# Recognizing a bacterial RNA 2',3'-cyclic phosphodiesterase

The site on this RNA 2',3'-cyclic phosphodiesterase from Pseudomonadota posed a problem of mixed chemistry. Aromatic rings lay among arginines, lysines and glycine-rich loops, so a binder had to cover nonpolar surface without stranding the polar groups beside it. All structures and outcomes described here were predicted by a model, and none was measured.

Target sequence: MTRRLFIAIPVPEDISERLLMLEAEVAGASWRLPEHFHLTLRFIGDVDGAFARDIDHELGQIVAAPFEIALAGAGSFGGKEPSALWAGVDAPPDLARLASACERAVQRAGLPAEPRKYKPHVTLAYCNGTRDYDVANFLQDTSEFRTDRFWVDHFCMYSSRATKAGSRYVEEAVYPLVGTRAVP

Starting minibinder, 69 residues: MKLTKEEQAKLIKERSYDLLVKRYPQHKSLFDALLKPGGHTEADYEYFIDIALWYFDNEEVSELLANKQ

Predicted starting complex, target first:
């Protein structure tokens, strides 16, 4: 039996409420709910239980300090055939470093390298039959969107499970961020 | 003349399979599931879009969806 896994930072409840306020009348958009909001650090894909345990072990070795981020701005994906709307992220370099640590951890567990630039975002909606004009209006209307800063003090491994209504995410493991300091 | 979700998934699968498998072999099982006639779920499509958003830029997706051979 395999599970579809990914690594992500959960969005706190108060920040999720602000994301819900971005929902607008965009034809063809299927808006996400608070239980779907996350900030992906690394996709894993379909793995069996033994491989999942190896990945979990490597992720558990990551040592990083907590940091603050904010969600800011909005964007789209799919070009002329819009497929998703997303919220942007205003983050210190710590976020990209954590994503790189996750990349190295999954490689140590046996996944191939994924040489793509890290593009932090939180998906707001999947689009089907949405016009690029309607997306442009949404982006214009949301250009000043910004949340309060919030702490990232853990990240998670999730499984993505099929339901009749789309994806359901199950938290499979939690990894606290507790920095290591040299003690003289 | 916007594509339905099913039509979009079919075009992506048909035009990009060899490229996607070569570039992202760890996601082969997802790509295989998307090739099944009428067999993929809403969750399969959502997971594919999540992967595509992370791996492709908008230009690459536009090329995949364009009528190129």
């Amino acid at each position: 039996m395999t599970r579809r896994l990914f690594i992500a930072i959960p969005v706190p409840e108060d920040i999720s409420e602000r994301l819900l306020m971005l929902e607008a009348e965009v034809a063809g958009a299927s808006w996400r709910l608070p239980e779907h909001f996350h900030l992906t650090l690394r996709f894993i894909g379909d793995v069996d239980g033994a491989f999942a345990r190896d990945i979990d072990h490597e992720l558990g070795q990551i040592v990083a300090a907590p940091f603050e981020i904010a969600l800011a701005g909005a964007g789209s994906f799919g070009g002329k055939e819009p497929s998703a709307l997303w919220a942007g992220v205003d983050a210190p370099p710590d976020l990209a470093r954590l994503a790189s640590a996750c990349e190295r951890a999954v490689q140590r567990a046996g996944l191939p390298a994924e040489p793509r630039k890290y593009k932090p975002h939180v998906t707001l909606a999947y689009c089907n039959g949405t016009r690029d004009y309607d997306v442009a209006n949404f982006l214009q209307d949301t250009s000043e969107f910004r949340t309060d800063r919030f702490w990232v003090d853990h990240f998670c491994m999730y499984s993505s499970r099929a339901t009749k209504a789309g994806s359901r995410y199950v938290e499979e493991a939690v990894y606290p961020l507790v920095g290591t300091r040299a003690v003289p | 003349m916007k594509l339905t979700k099913e039509e979009q998934a079919k075009l992506i699968k048909e035009r990009s399979y060899d490229l996607l498998v070569k570039r992202y072999p760890q996601h082969k099982s997802l790509f295989d599931a998307l090739l099944k006639p009428g067999g993929h779920t809403e969750a399969d499509y959502e997971y594919f879009i999540d992967i595509a958003l992370w791996y492709f830029d908008n230009e690459e997706v536009s090329e995949l969806l364009a009528n190129k051979q």

Every mutation was made in the binder, and each candidate was built from the running best and compared with it.

## The first helix and the edge of the site

Looking at Lys5Ala, the predicted binding verdict was neutral. Lys5, in the binder's first helix, had only grazed target Asn128, and alanine made no lasting contact. The lysine had apparently contributed little, and the starting design remained the running best.

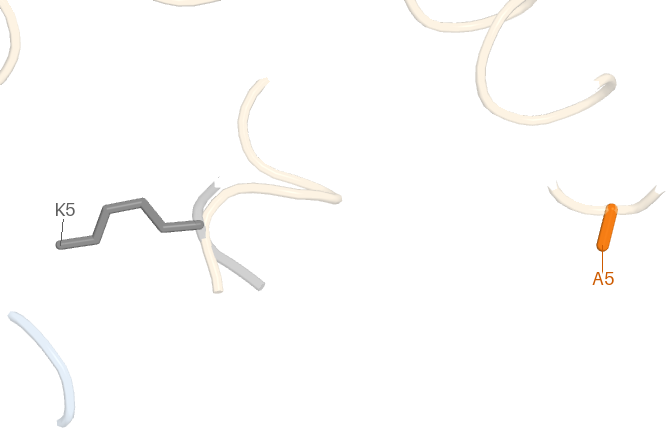
Lys5Ala with the old side chain gray and the new one orange; target residues, blue in these close-ups, are too distant to appear here. In every panel, a dashed line is a polar contact in that particular model; the discussion ignores those that don't recur across predictions.

## The third helix and the aromatic surface

Given Asp50Ser and Asp57Glu together, the model expected greatly diminished binding. Asp50, in the third helix, had rested against target Phe43 and Tyr126 and hydrogen-bonded to the tyrosine. Asp57, in the following loop, had merely brushed target Phe77, Arg116 and Lys119. The variant could not be placed reliably and was dropped, with the blame undivided between its mutations.

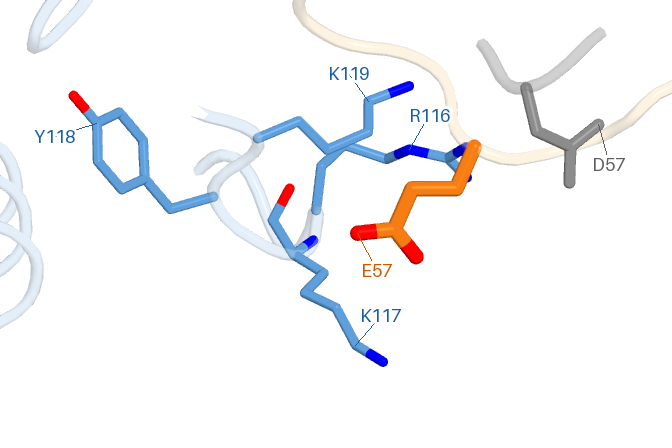
Asp57Glu in an overlay with target Arg116, Lys117, Tyr118 and Lys119.

For the Asp50Leu variant, the predicted affinity declined. Its placement was also uncertain, and Asp50 stayed. Leucine resembles aspartate in shape but cannot hydrogen-bond through its side chain, which suggested that a polar partner for target Tyr126 mattered more here than extra hydrocarbon.

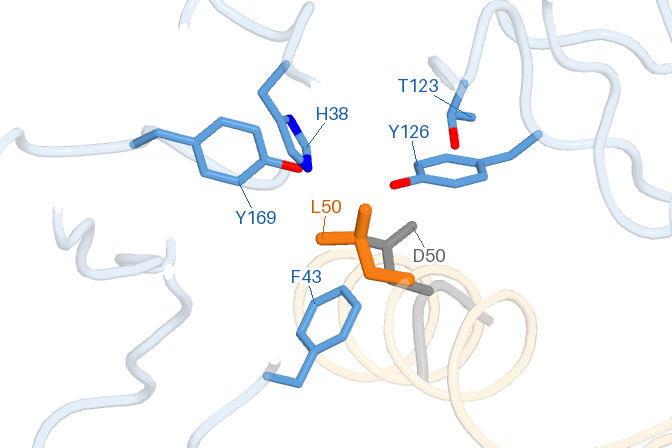
Asp50Leu near target Phe43, Thr123 and Tyr126.

After Glu42Lys and Leu53Lys, the binder was predicted to hold the target far more loosely than the running best did. In the third helix, Glu42 had lain against target Gly166, while Leu53 had contacted target Phe77 and His121 and made a backbone hydrogen bond to Lys119. No dependable pose emerged, and neither mutation was kept. Burying a charge among rings was a plausible cost, as was adding positive charge near so many basic residues.

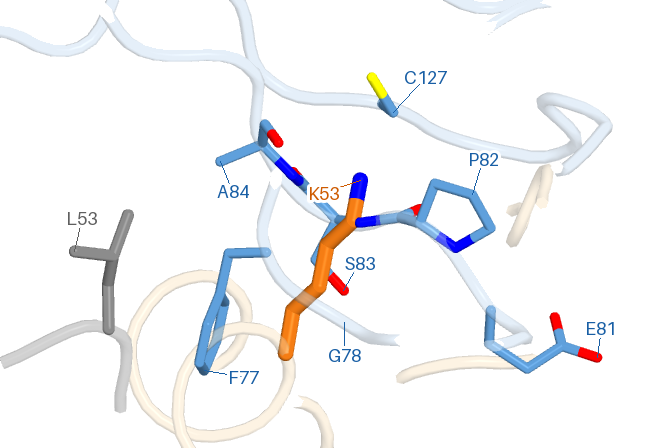
Leu53Lys in an overlay with target Phe77, Ser83 and Ala84.

As far as predicted binding went, Gln26Asn with Leu53Met was beneficial. In the loop after the first helix, Gln26 had contacted target Leu111 and hydrogen-bonded to Glu114. Asn26 instead lay against target Gly45 and paired its backbone with that of Asp46. Met53 kept target Phe77 and His121 and added Ala84, perhaps because its flexible chain fitted the recess better, though the backbone bond to Lys119 lapsed. Neither mutation could be credited alone, and both entered the running best.

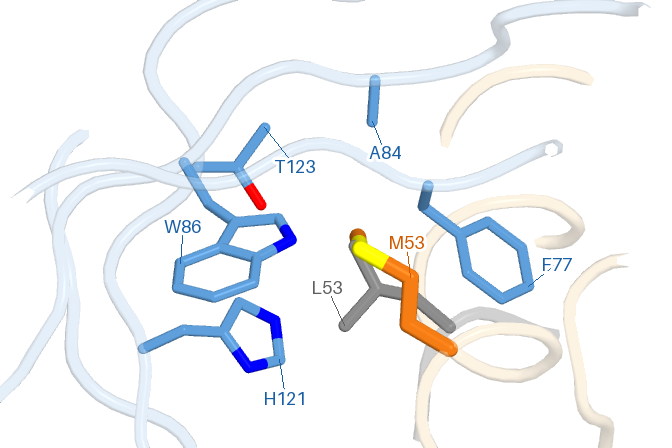
Leu53Met among target Phe77, Ala84, Trp86 and His121.

The variant carrying Ile51Val and Met53Leu was set against the running best, and its predicted binding was inferior. Ile51 had leaned on target Phe43, and Met53 had reached target Ala84. Both replacements shortened the reach of the third helix, a possible explanation, but the pose was too doubtful to confirm it. Ile51 and Met53 were retained.

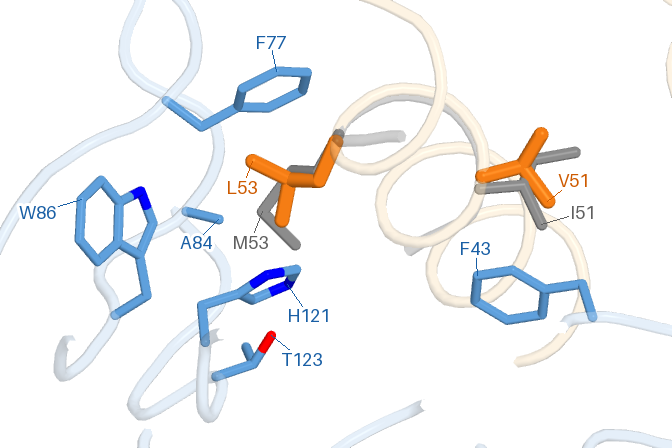
Met53Leu and Ile51Val near target Phe43, Phe77, Ala84 and His121.

Looking at Tyr47Lys, the predicted verdict was strongly unfavorable. Tyr47, also in the third helix, had nestled against target Arg4 and Phe43, and the lysine variant found no convincing placement. A ring can pack against both an arginine and another ring, whereas lysine probably sacrificed that surface and brought like charges together. The tyrosine stayed.

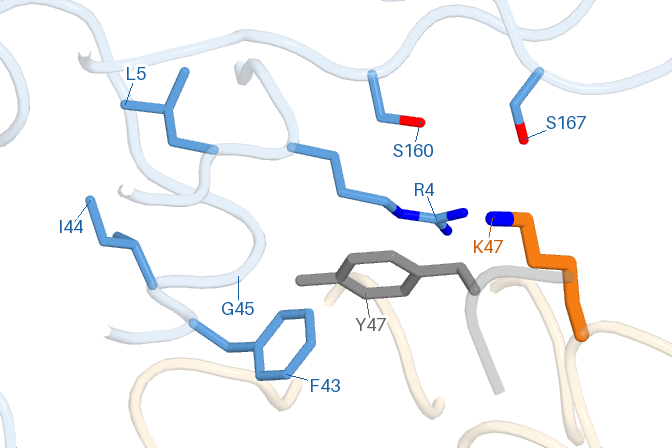
Tyr47Lys in an overlay with target Arg4, Phe43 and Gly45.

## The loops and the rim

Given Asn26Tyr, the model expected improved binding. This loop residue kept its backbone hydrogen bond to target Asp46 and exchanged contact with Gly45 for a nonpolar patch of target Val47, Phe51, Leu111 and Pro112. The large ring probably covered surface that asparagine could not, and it was carried forward.

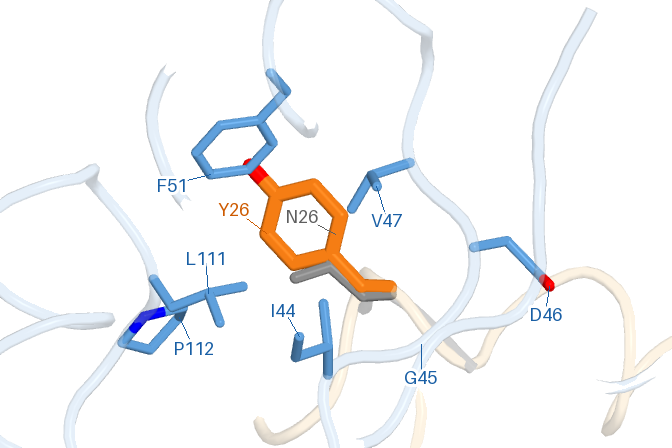
Asn26Tyr beside target Asp46, Val47, Phe51, Leu111 and Pro112.

For the variant with Lys5Phe and Phe48Tyr, the predicted affinity improved. Neither original residue had held a persistent contact. Phe5 now lay against target Asn128, while Tyr48, in the third helix, only skimmed target Arg4. The pose also moved: binder Tyr24 and His27 gained contact with target Pro115, and Tyr26 left target Asp46, Val47 and Phe51. Both mutations joined the running best, although the gain could not be assigned to either.

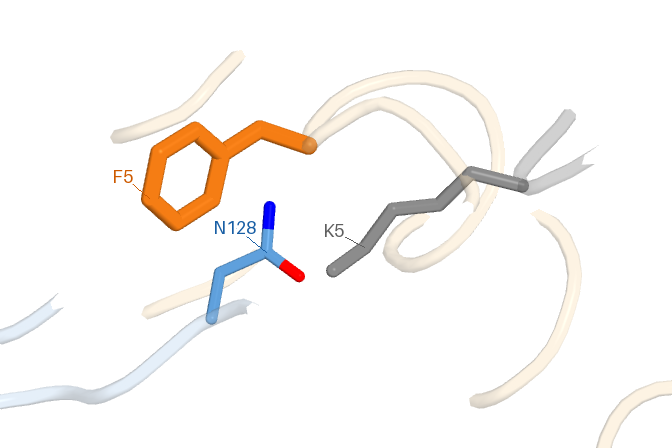
Lys5Phe in an overlay with target Asn128.

After Glu46Leu, the binder was predicted to hold the target about as tightly as the running best did. Glu46, in the third helix, had formed a salt bridge with target Arg32 and contacted Tyr126; leucine kept only the latter. Meanwhile binder Lys2 gained contacts with target Lys80, Thr130 and Arg131. Either the salt bridge was worth little or changes elsewhere offset its loss. Glu46 remained.

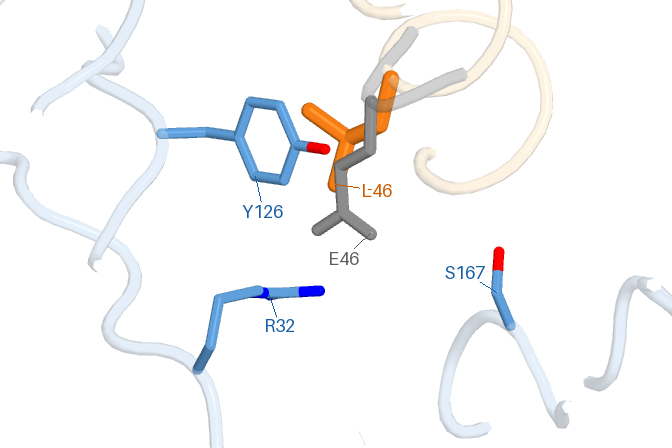
Glu46Leu near target Arg32, Tyr126 and Ser167.

As far as predicted binding went, Pro37Glu was beneficial. Pro37, in the loop before the third helix, had touched target Asp46, yet the glutamate had no regular partner. The pose shifted, and binder Lys2 hydrogen-bonded to the backbone of target Lys80 and settled against Thr130 and Arg131. Greater loop freedom may have helped, but the same Lys2 contacts had accompanied Glu46Leu without a gain, so contacts alone did not explain the result. Glu37 was adopted.

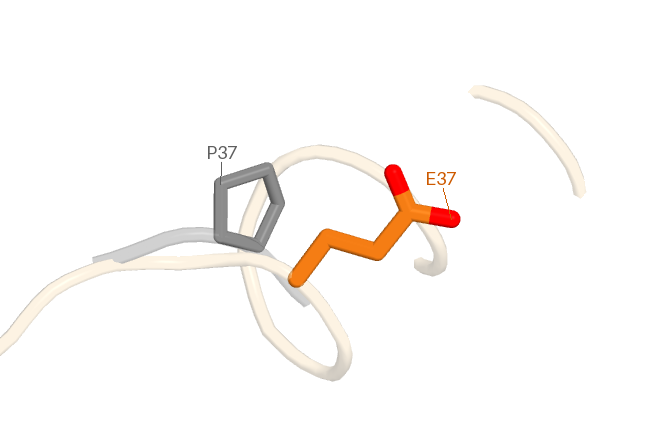
Pro37Glu in an overlay, with no target residue near enough to be drawn.

## Around the target's Phe77 and Phe43

The Asn58Arg variant was set against the running best, and its predicted binding was far inferior. Asn58, in the fourth helix, had hydrogen-bonded to the backbone of target Ser76 and Gly78 while touching Phe77. Arginine made only glancing contact with Ser76, and binder Met53 and Val61 lost their contacts with target His121 and Gly78, respectively. A short amide seemed to match this stretch of backbone where a long cation could not, and Asn58 was kept.

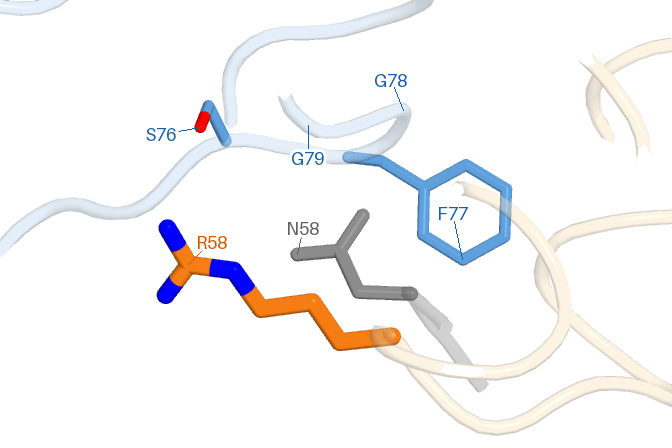
Asn58Arg beside target Ser76, Phe77, Gly78 and Gly79.

Looking at Leu30Phe with Ala52Arg, the predicted verdict was strongly unfavorable. Leu30, in the second helix, had sat against target Gly45, and Ala52, in the third, against target Phe77. Both replacements added bulk, so crowding was plausible at either place, but the model offered no trustworthy pose to show it. The pair was discarded.

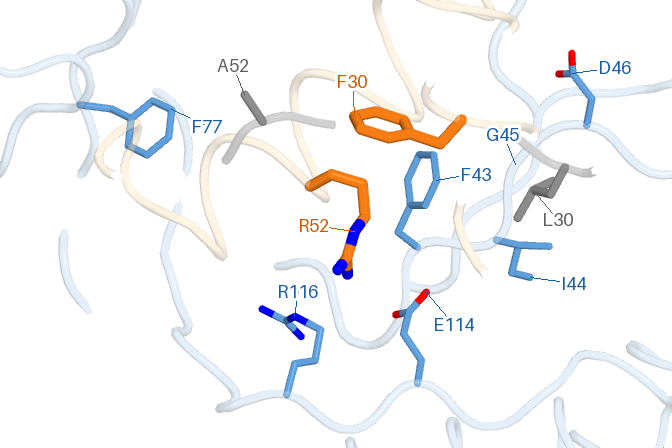
Leu30Phe and Ala52Arg in an overlay with target Phe43, Gly45, Asp46 and Phe77.

Given Ala52Met, the model expected diminished binding. Methionine contacted target Phe77, as alanine had, and found no further partner. Some contacts appeared elsewhere, but binder Lys2 lost target Lys80, Thr130 and Arg131. The larger side chain may have disturbed the binder's seating, and Ala52 stayed.

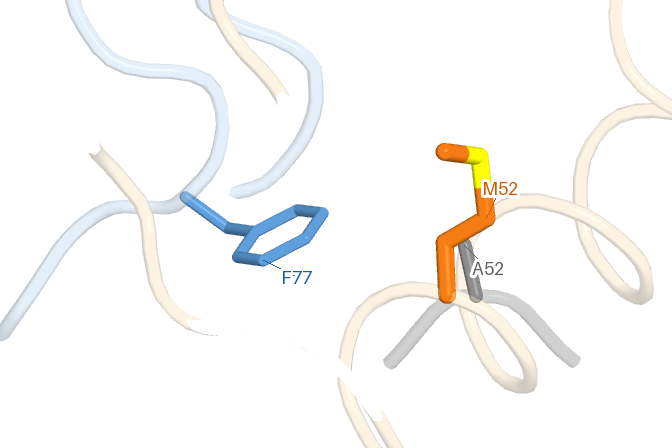
Ala52Met next to target Phe77.

For the Tyr55Ile variant, the predicted affinity declined sharply. Tyr55, at the end of the third helix, had contacted target Phe43 and Glu114 and hydrogen-bonded to the glutamate. The variant's pose was unresolved, but isoleucine has neither ring nor hydroxyl and presumably could not serve both partners. The running best kept its tyrosine.

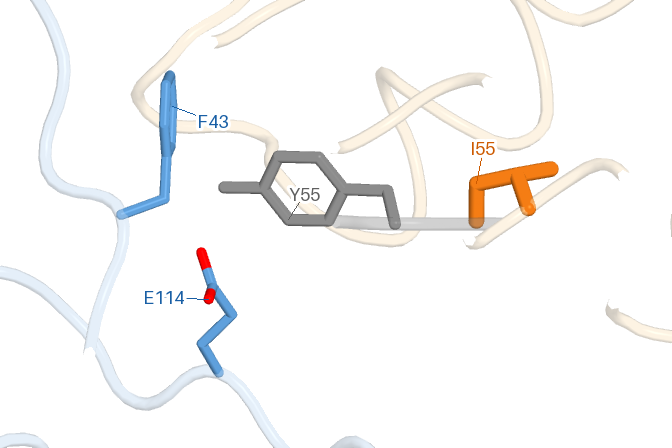
Tyr55Ile in an overlay with target Phe43 and Glu114.

## The target loops bearing Glu81 and Asn128

After Leu65Phe, the binder was predicted to hold the target more loosely than the running best did. Leu65, in the fourth helix, had touched target Glu81, and phenylalanine added Gly78 and Ser83. However, binder Lys2 again lost target Lys80, Thr130 and Arg131. Broader local contact apparently did not repay the rearrangement, and Leu65 remained.

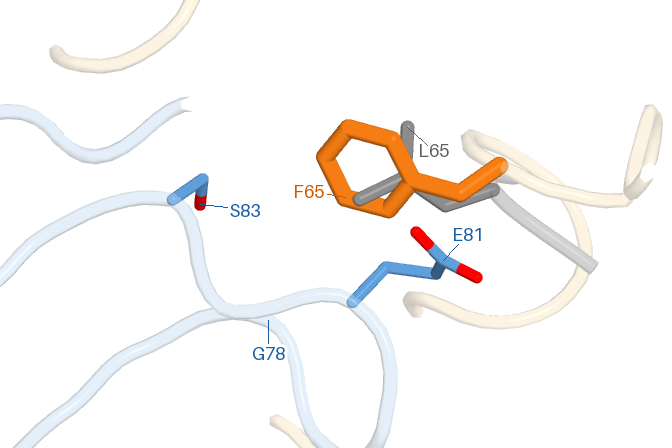
Leu65Phe beside target Gly78, Glu81 and Ser83.

As far as predicted binding went, Phe5Met was severely detrimental. In the running best, Phe5 contacted target Tyr126 and Asn128 and made a backbone hydrogen bond to the latter. Methionine kept only the packing against Asn128, the pose moved, and the same Lys2 contacts disappeared. Since lysine and alanine had earlier been interchangeable here, the inference was that an aromatic ring offered something these other side chains lacked. Phe5 was retained.

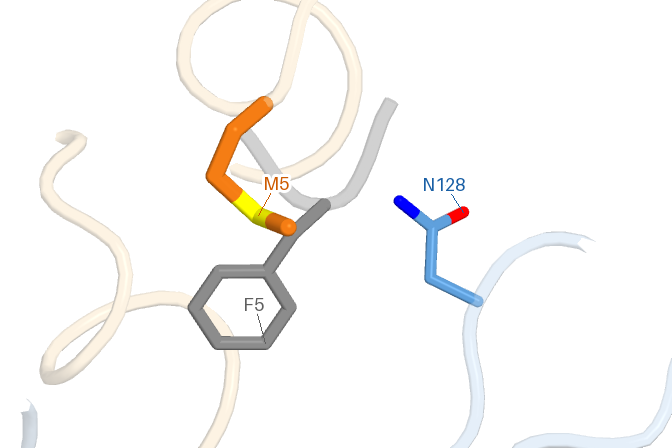
Phe5Met in an overlay with target Asn128.

## The interface as a whole

The best design overall was the candidate that introduced Pro37Glu. It differed from the start by Lys5Phe, Gln26Tyr, Pro37Glu, Phe48Tyr and Leu53Met, and was predicted to bind far better, with a confidently modelled interface.

Final sequence: MKLTFEEQAKLIKERSYDLLVKRYPYHKSLFDALLKEGGHTEADYEYYIDIAMWYFDNEEVSELLANKQ

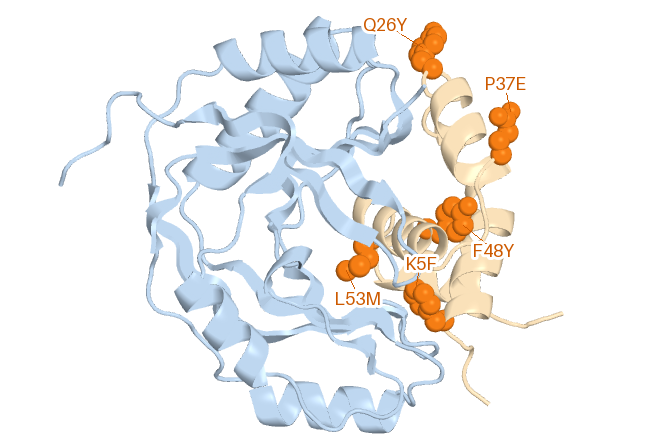
The final complex, with the target pale blue, the binder pale orange and the side chains that differ from the start as orange spheres.

The predictions favored a binder whose third helix covered the target's aromatic residues. That meant tyrosine at 47 against target Arg4 and Phe43, tyrosine at 55 against target Phe43 and Glu114, and a small alanine at 52 against target Phe77. Ile51 and Met53 completed this nonpolar surface, though they were varied only in paired mutations. Binder Trp54 lay extensively against the target from Thr40 to Phe43 but was never varied.

Among the polar positions, the model preferred short hydrogen-bonding side chains: aspartate at 50 for target Tyr126, and asparagine at 58 for the backbone of target Ser76 and Gly78. Position 46 tolerated the loss of its salt bridge. At the rim, rings were favored at 5, beside target Tyr126 and Asn128, and at 26, which ended up against target Pro112. Glutamate was preferred to proline at 37, probably for indirect reasons.

The predictions argued against long cations at 47 and 58, extra bulk at 52 and 65, and aliphatic replacements for Phe5, Asp50 or Tyr55.